# Reading a Minibinder Interface, One Substitution at a Time

The target is L-dopachrome isomerase from a bacterium; the sequence used may be one domain of it. The binder is a 78-residue helical minibinder. Every structure and outcome here is computed by a prediction model, and none has been checked by experiment.

Target sequence: MPYLKIQTNLPLTKKAERNVLKNASALVAAELEKPEEFVMVAIQPDTPMLFSGSDDPVAFLELKSVGLPGRKTKRLSQALCALIKDHLGVPEERVYVKFIDVNRGMWGWKGGTF

Starting binder sequence: SLLDVTDEEAKKFIEEFVKMVRKNMKKAKKIIREKSENEDHAKESLKMYKRFMRLYRRYKRNGENPREFYRFIMRKYV

Here is the predicted structure of the unmutated complex.
Amino acid sequence: MPYLKIQTNLPLTKKAERNVLKNASALVAAELEKPEEFVMVAIQPDTPMLFSGSDDPVAFLELKSVGLPGRKTKRLSQALCALIKDHLGVPEERVYVKFIDVNRGMWGWKGGTF
Amino acid sequence: SLLDVTDEEAKKFIEEFVKMVRKNMKKAKKIIREKSENEDHAKESLKMYKRFMRLYRRYKRNGENPREFYRFIMRKYV
């Protein structure tokens, strides 16, 4: 059950939002080896942000999942940074990715927990 | 717990999950054939679906415990 949230200071058209969401969902499904039906992605554009005191293009990503093994985070960071660069034009040095491996008991779905 | 199910509930979920996998394999093959956007991710997902289908065929062939296979799916793929 992965959830990816994307925050950026960039304004985006609705078409650009749909494109990023579509590609991010497919990426997360492939990299975590889960059916895309269990992947949730959200994007929050136009967010006031500074990095290094600059409001140049920036993005913050947070990937939460039940079963997010530490061995995958290097590849995930590379893939997510490439996605953001290719689709939003944010340079990789201005992208943070936070990974959270969530305990099964702390993830709810269909009124239950794992 | 989402992992605590009857044999009947496990069997139903397993067959719905296989139906989803077959549908997703068709989608992935189309993306790869047409060299559409996300071709690389479709190739990775297709490999995963093929591995799952081998495990499902073993489960069916061997008459494996449906609750155990359900829990495996939930832990690995959900």

The starting design meets the target in three areas. Binder helix 2 lies along a target helix containing N23, A26, L27, A30 and E31. Binder F17, M20 and Y49 sit near the target's P35 and F38. The binder's two ends, including L2, M74 and V78, meet the target's M1 and its tail, W109 to F114.

Each design below changes the best design so far. Substitutions are carried forward only when predicted binding improves.

## 1. M20F, N38D, H41F and R75M

Problem: Binder M20 covers the target's P35, E37 and F38, while N38 and H41 lie on the helix around A26. R75 sits beside the target's R104, positive against positive. What happens with M20F, N38D, H41F and R75M together?

Solution: Predicted binding is strongly reduced, so the starting design remains the best. The model finds no placement it trusts, which leaves no new contacts to interpret. With four substitutions made at once, the loss can't be assigned to any of them.

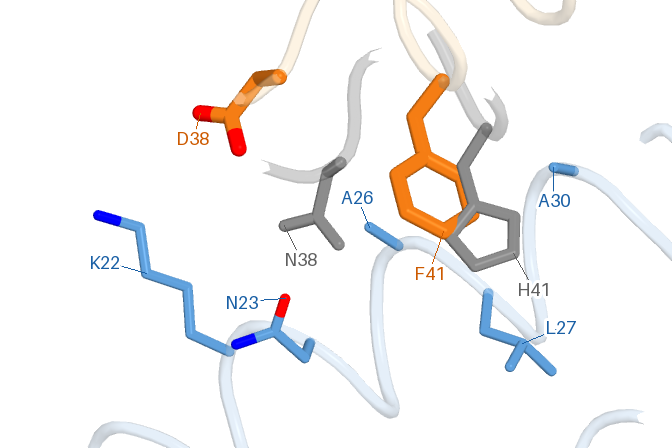
Binder substitutions H41F and N38D near target residues K22, N23, A26, L27 and A30, with the old side chain in gray, the new one in orange and the target in blue. These views use one predicted model apiece and draw its polar contacts as dashes; the discussion ignores those that don't recur across predictions.

## 2. E44K and R75I

Problem: The target presents both charges near binder position 44. E44 pairs with the target's R75 but sits close to its E31, a like charge. Binder R75 has a similar conflict with the target's R104. Do E44K and R75I suit these charges better?

Solution: Predicted binding is improved, and both substitutions are carried forward. K44 now forms a salt bridge with the target's E31 and also covers A30, though it sits near the target's R75. I75 has only light contact with K34 and R104. One likely benefit is that isoleucine removes the positive charge facing R104, but the two changes aren't separated.

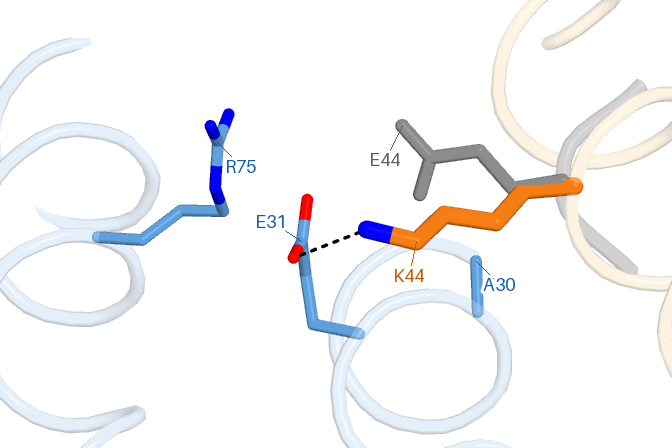
Binder substitution E44K near target residues A30, E31 and R75.

## 3. N38L and D40P

Problem: Binder N38 rests on the target's A26, a small nonpolar residue with polar neighbors. D40 has no lasting contact with the target. Can N38L and D40P make more of this end of helix 2?

Solution: The pair is predicted to be beneficial, and L38 and P40 join the best design so far. L38 contacts the target's K22 and N23 instead of A26, while P40 still touches nothing steadily. Leucine may simply bury more nonpolar surface than asparagine. Any help from P40 would have to be indirect.

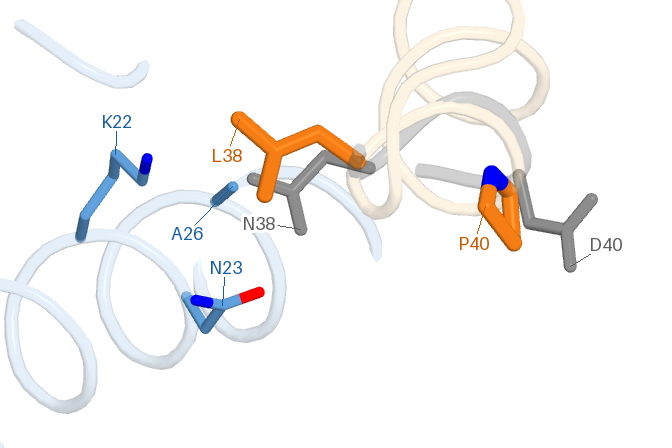
Binder substitutions N38L and D40P near target residues K22, N23 and A26.

## 4. F17H and Y77E

Problem: The target's P35 and F38 form a nonpolar patch. Binder F17 covers both, and Y77 makes light contact nearby. Can F17H and Y77E bring polarity here?

Solution: The modelled interaction gets much weaker, and neither substitution is kept. H17 still meets F38 but loses P35, although binder M48 picks up P35. E77 keeps faint contact with K34, P35 and F38, but not E33. Histidine is smaller and more polar than phenylalanine, which may suit this patch less well; Y77E could also contribute.

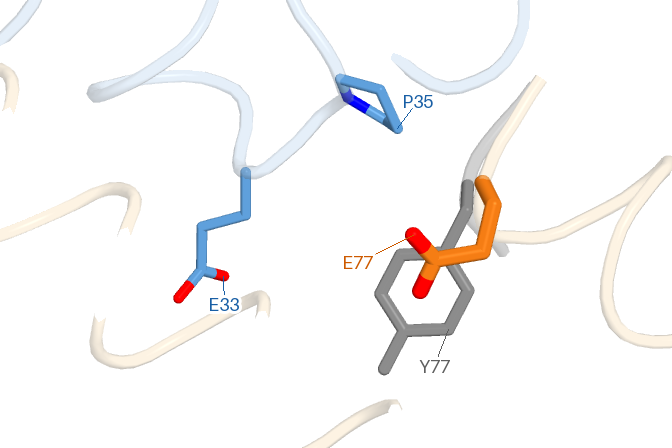
Binder substitution Y77E near target residues E33 and P35.

## 5. H41I and K44Y

Problem: Binder H41 lies over the target's A26 and L27, and K44 pairs with its E31. Could H41I and K44Y replace polarity and charge with nonpolar and aromatic surface?

Solution: Predicted binding drops sharply, so H41 and K44 stay. I41 keeps both of its neighbors. Y44 covers the target's A30 and R75 but gives up the salt bridge with E31, and binder L38 shifts from K22 to A26. Losing the charge pair is a plausible cause, since neutral tyrosine can't replace it.

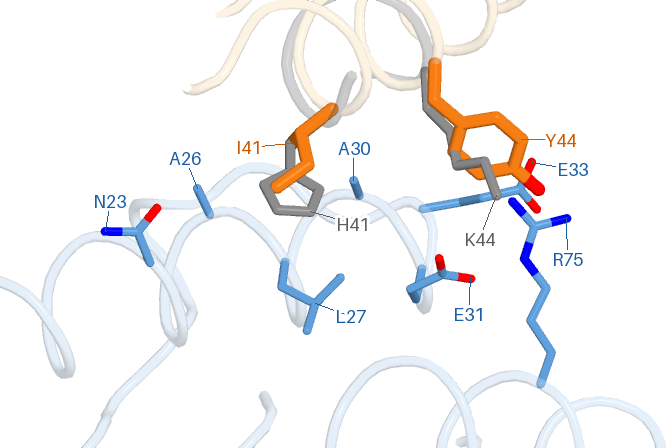
Binder substitutions K44Y and H41I near target residues A26, L27, A30, E31 and R75.

## 6. H41F and S45T

Problem: The target helix has small residues, A26, A29 and A30, beside L27. Binder H41 covers part of this surface and S45 only grazes it. Do the bulkier H41F and S45T fill it better?

Solution: The pair is predicted to be deleterious, and the best design so far is unchanged. Yet F41 keeps A26 and L27 and adds A30, T45 also settles against A30, and binder Y77 gains P35. These contacts don't explain the loss.

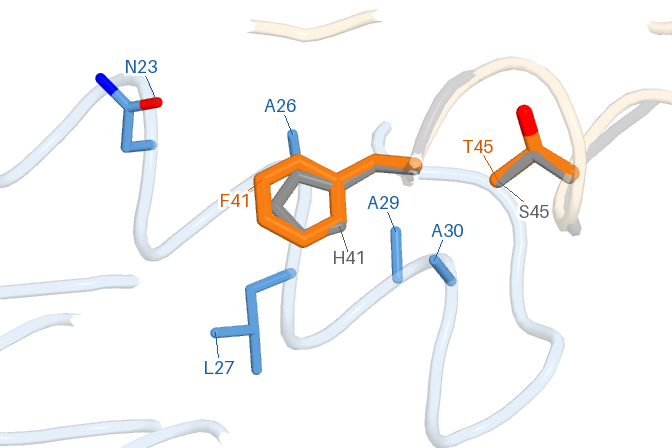
Binder substitutions H41F and S45T near target residues A26, L27, A29 and A30.

## 7. Y49V and V78F

Problem: Binder Y49 covers the target's P35. At the far end of the chain, V78 sits among M1, F38 and F114. Can a smaller side chain serve at 49 and a larger one at 78, as Y49V and V78F?

Solution: Predicted binding is strongly reduced, and both substitutions are dropped. F78 keeps its earlier contacts and adds the target's W109. V49, however, loses P35, and the salt bridge between binder R51 and target E33 disappears, even as M48 and Y77 move onto P35. Valine is probably too small to replace tyrosine here, though V78F isn't cleared.

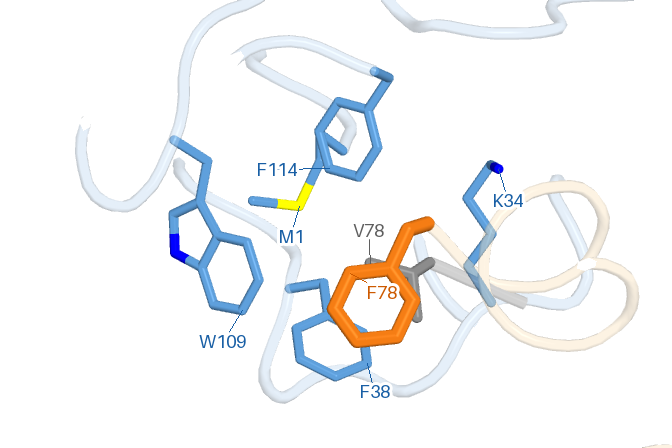
Binder substitution V78F near target residues M1, K34, F38, W109 and F114.

## 8. H41F and I75M

Problem: Binder position 41 faces the target's A26 and L27, while I75 covers R104 and bonds to it through its own backbone. Do H41F and I75M, both nonpolar, fit these two places?

Solution: Predicted binding is essentially unchanged, so neither is adopted. F41 adds A30 to its contacts, M75 keeps both links to R104, and binder E37 forms a salt bridge with the target's K22. The contacts alone would suggest a gain that the prediction doesn't show.

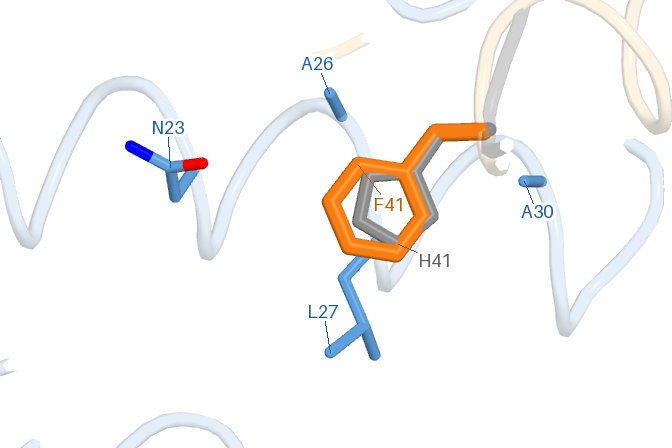
Binder substitution H41F near target residues N23, A26, L27 and A30.

## 9. L2K, Y49D, I75V and V78R

Problem: Binder L2 and V78 cover nonpolar parts of the target, including W109, F114 and M1. Y49 meets P35, and I75 meets R104. Will these places accept L2K, Y49D, I75V and V78R, three of which bring charge?

Solution: The modelled interaction becomes far weaker, and the best design so far stands. No reliable pose emerges, so the fate of each contact is unknown. Placing charges against nonpolar surface is a likely difficulty, but this design can't show which substitution matters most.

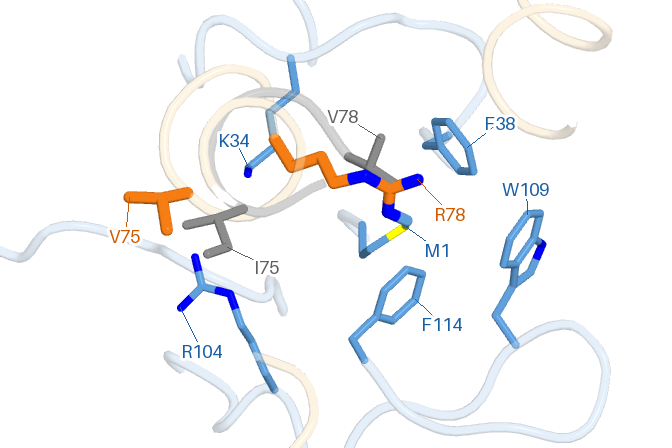
Binder substitutions V78R and I75V near target residues M1, F38, R104, W109 and F114.

## 10. L2E, L38Y, R51P and I75D

Problem: Binder R51 pairs with the target's E33, while L2, L38 and I75 offer nonpolar side chains to the tail, the K22–N23 region and R104. What do L2E, L38Y, R51P and I75D do to this arrangement?

Solution: The set is predicted to be strongly deleterious, and none of it is kept. Again the model can't place the binder with confidence. Proline has no charge to offer E33, so R51P should remove that pair, but the other three substitutions may matter as much.

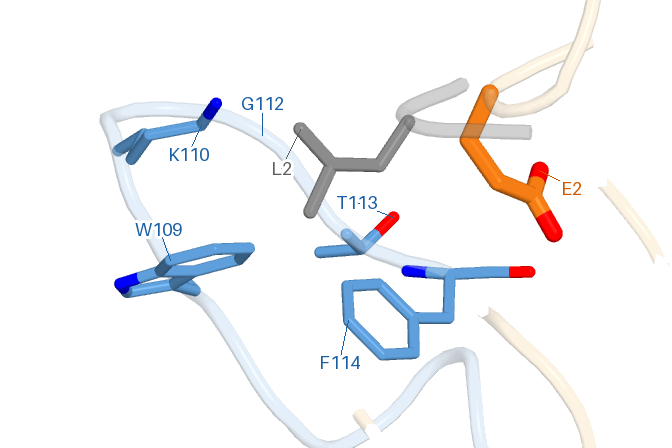
Binder substitution L2E, laid onto the earlier design's pose, near target residues W109, K110, G112, T113 and F114.

## 11. M20E, S45N, Y49Q and Y77F

Problem: Around the target's P35 and F38 lies an acidic residue, E37. Binder M20 touches all three, Y49 covers P35, Y77 grazes the area, and S45 brushes A29 and A30. Can M20E, S45N, Y49Q and Y77F work here?

Solution: Predicted binding falls steeply, leaving the best design so far in place. The pose is too uncertain to read contacts from. M20E would put a negative charge near the target's own E37, a plausible source of repulsion, though the design doesn't isolate it.

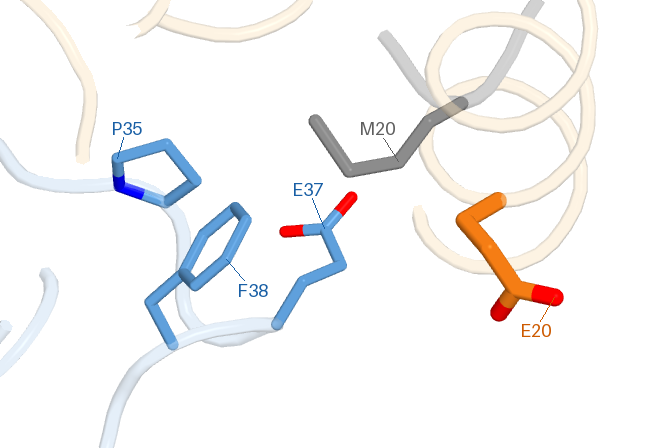
Binder substitution M20E near target residues P35, E37 and F38.

## 12. L2W, E8K, K35G and H41Y

Problem: The target's tail offers aromatic rings, W109 and F114, alongside exposed backbone. Binder L2 covers much of it but has no polar group in its side chain. Does L2W use the tail better, when joined by H41Y over A26 and L27, and by E8K and K35G away from the target?

Solution: Predicted binding is improved, and all four substitutions are carried forward. W2 keeps every contact of L2, adds K110, and its side chain hydrogen-bonds to the backbone of W109. Y41 holds the same neighbors as H41, and binder E37 now also rests against N23. Tryptophan's large aromatic surface and polar group probably suit the tail, but the other three may share the credit.

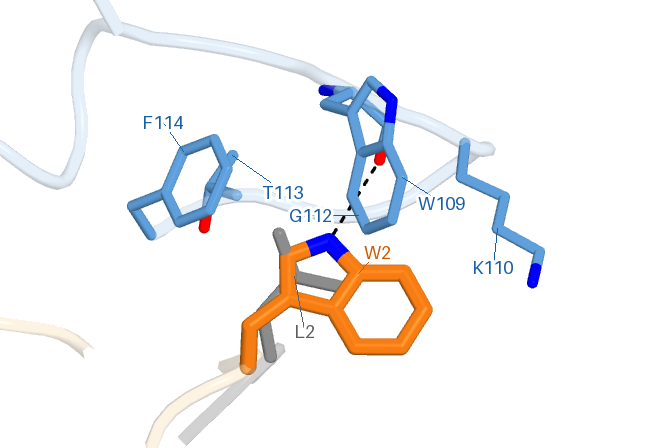
Binder substitution L2W near target residues W109, K110, G112, T113 and F114.

## 13. N24Y and Y41Q

Problem: The target's E37 needs a polar or charged partner, and binder N24 hydrogen-bonds to it. Y41 covers A26 and L27. Can N24Y and Y41Q trade the two kinds of chemistry between these sites?

Solution: The trade is predicted to be strongly deleterious, so N24 and Y41 remain. Y24 lies against the target's E36 and E37 without the hydrogen bond. Q41 even gains A30, while binder K44 loses some packing against E31 and M48 gains P35. The lost hydrogen bond may be costly, but Y41Q remains a possible cause.

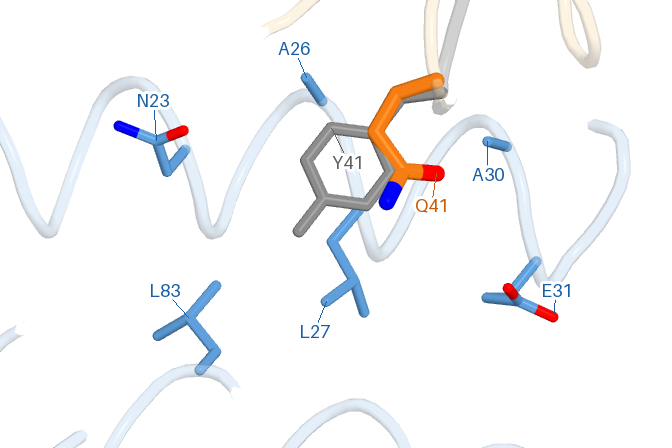
Binder substitution Y41Q near target residues N23, A26, L27, A30 and E31.

## 14. F17L, M48S, M74Q and I75A

Problem: Four nonpolar binder side chains cover separate parts of the target: F17 on P35 and F38, M48 on E33 and K34, M74 on F114, and I75 on R104. How much of that bulk can F17L, M48S, M74Q and I75A remove?

Solution: The modelled interaction gets much weaker, and all four are rejected. L17 loses P35, S48 loses K34, and Q74 loses F114. Q74 and A75 bond to R104 through their backbones, but A75's side chain no longer covers it. Reduced nonpolar coverage is a reasonable explanation for the set as a whole.

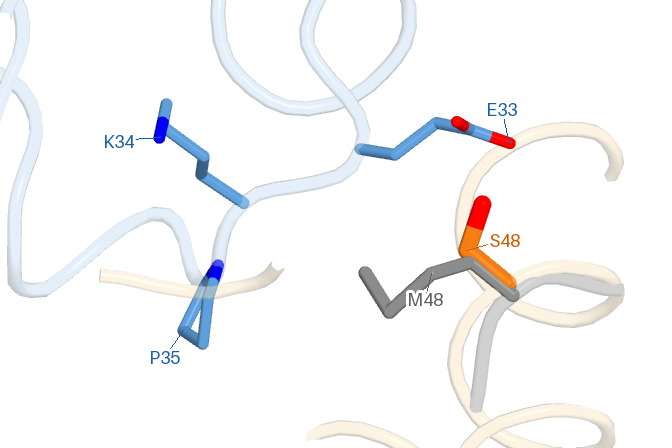
Binder substitution M48S near target residues E33, K34 and P35.

## 15. L3M and Y77A

Problem: Binder L3 lightly touches the target's R104 and F114, and Y77 does the same around E33 to F38. Do such marginal contacts matter when L3M and Y77A change them?

Solution: Predicted binding is reduced, and the best design so far stays. M3 makes firmer contact with R104, but binder I75 loses its own. A77 keeps only slight contact with K34, P35 and F38. Alanine's small size may leave this edge less covered, though L3M could contribute.

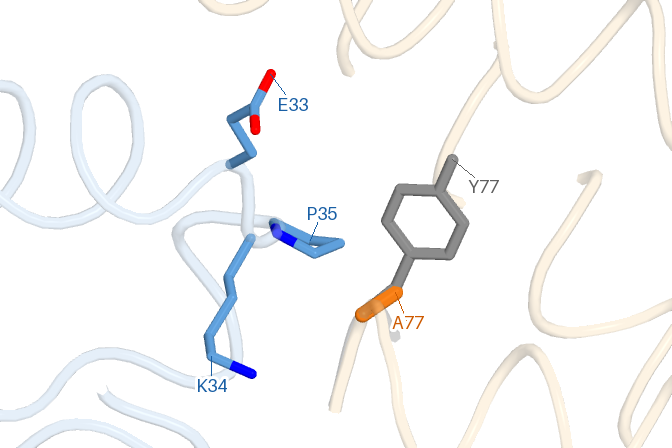
Binder substitution Y77A near target residues E33, K34 and P35.

## 16. W2N and M74V

Problem: Binder W2 spans the target's tail, and M74 rests on F114 beside it. Could the small, polar W2N, along with the shorter M74V, do the same job?

Solution: The pair is predicted to be deleterious, so W2 and M74 stay. N2 hydrogen-bonds to the backbone of T113 but loses contact with W109, K110 and G112, as well as the backbone-to-backbone bond with T113. V74 only grazes F114. Asparagine probably lacks the size to cover the tail.

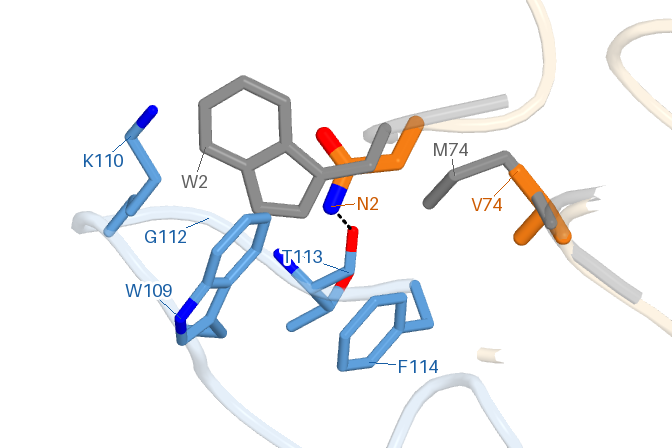
Binder substitutions W2N and M74V near target residues W109, K110, G112, T113 and F114.

## 17. L38I and V78I

Problem: Binder L38 contacts the target's K22 and N23, and V78 fits among M1, F38 and F114. Does the exact shape of a nonpolar side chain matter, as L38I and V78I ask?

Solution: Predicted binding is reduced, and neither substitution is kept. I38 trades K22 for A26. I78 preserves all its contacts, and its backbone gains a hydrogen bond to K34. Nothing in these contacts clearly accounts for the loss.

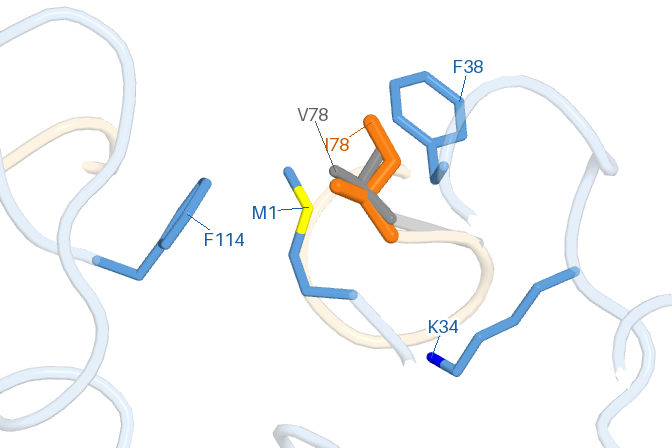
Binder substitution V78I near target residues M1, K34, F38 and F114.

## 18. L3F, F17L, E37D and L38M

Problem: Binder E37 hydrogen-bonds to the target's N23, with L38 beside it. F17 covers P35 and F38, and L3 brushes the tail. Can L3F, F17L, E37D and L38M preserve these roles with related side chains?

Solution: The modelled interaction weakens greatly, leaving the best design so far unchanged. F3 gains firm contact with R104 and F114, and M48 gains P35. Against that, L17 loses P35, M38 loses N23, and D37 loses its hydrogen bond. Aspartate may be too short to reach N23 well, but the four effects can't be separated.

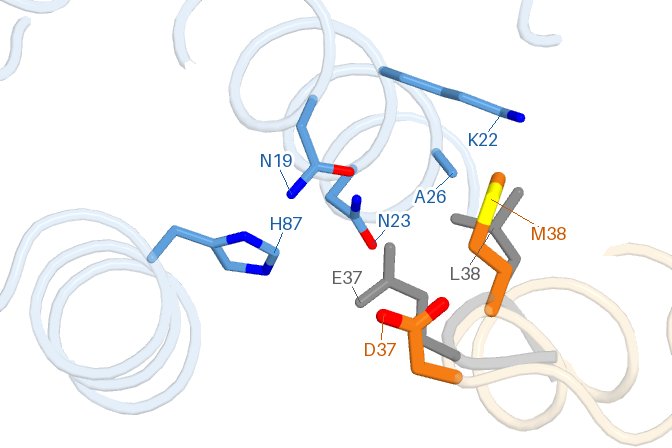
Binder substitutions L38M and E37D near target residues K22, N23 and A26.

## 19. F17L and Y77Q

Problem: Binder F17 and Y77 both bring aromatic rings to the area around the target's P35 and F38. Are the rings needed, or will F17L and Y77Q do?

Solution: Predicted binding is strongly reduced, and both substitutions are discarded. L17 keeps F38 but loses P35, while Q77 touches the same residues as lightly as Y77 did. Binder M48 gains P35, and V78's backbone bonds to K34. Leucine's lack of a ring may explain the lost P35 contact, though Y77Q isn't ruled out.

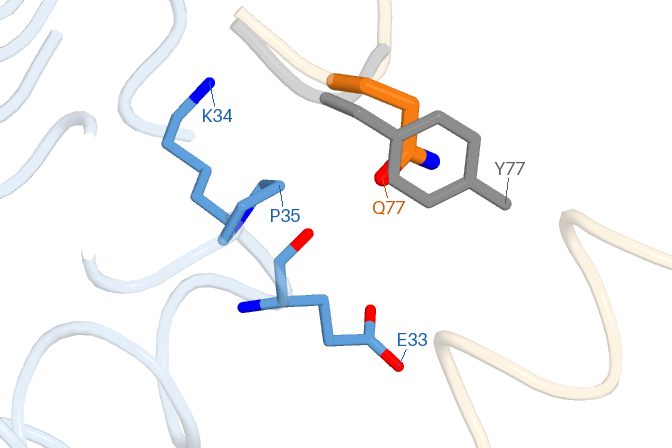
Binder substitution Y77Q near target residues E33, K34 and P35.

## The overall best design

The best design overall is the one from design 12. It carries L2W, E8K, K35G, N38L, D40P, H41Y, E44K and R75I, and its predicted binding is far better than that of the starting design.

Final binder sequence: SWLDVTDKEAKKFIEEFVKMVRKNMKKAKKIIREGSELEPYAKKSLKMYKRFMRLYRRYKRNGENPREFYRFIMIKYV

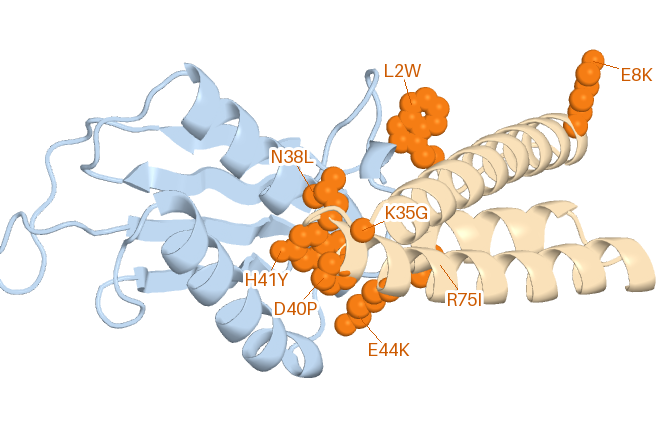
The whole final complex, with the target in pale blue, the binder in pale orange and the side chains that differ from the start as orange spheres.

## What this target wants from a binder

At the target's tail, the predictions favor a large aromatic side chain at binder position 2 that can also hydrogen-bond, as tryptophan does. M74 and V78 support it with nonpolar contacts, and every design that changes either one does worse.

Around P35 and F38, they favor keeping F17, M20 and Y49. Replacing F17 with histidine or leucine costs the P35 contact each time. Y77 also appears worth keeping, despite its light touch. All these changes came in combinations, so the importance of each position is uncertain.

Along the target helix, lysine at 44 suits E31, leucine at 38 is the best choice tried, and tyrosine at 41 belongs to the best set. Phenylalanine at 41 is neutral in one pairing and worse in another. Nearby, the polar contacts of N24 with the target's E37, of binder E37 with N23, and of R51 with E33 look worth preserving. At 75, isoleucine avoids placing a positive charge beside R104, and methionine appears equally tolerable.

The predictions advise against charges on the nonpolar patches, acids beside the target's E37, and small side chains where broad coverage is needed. They also caution that more contacts don't guarantee a better design.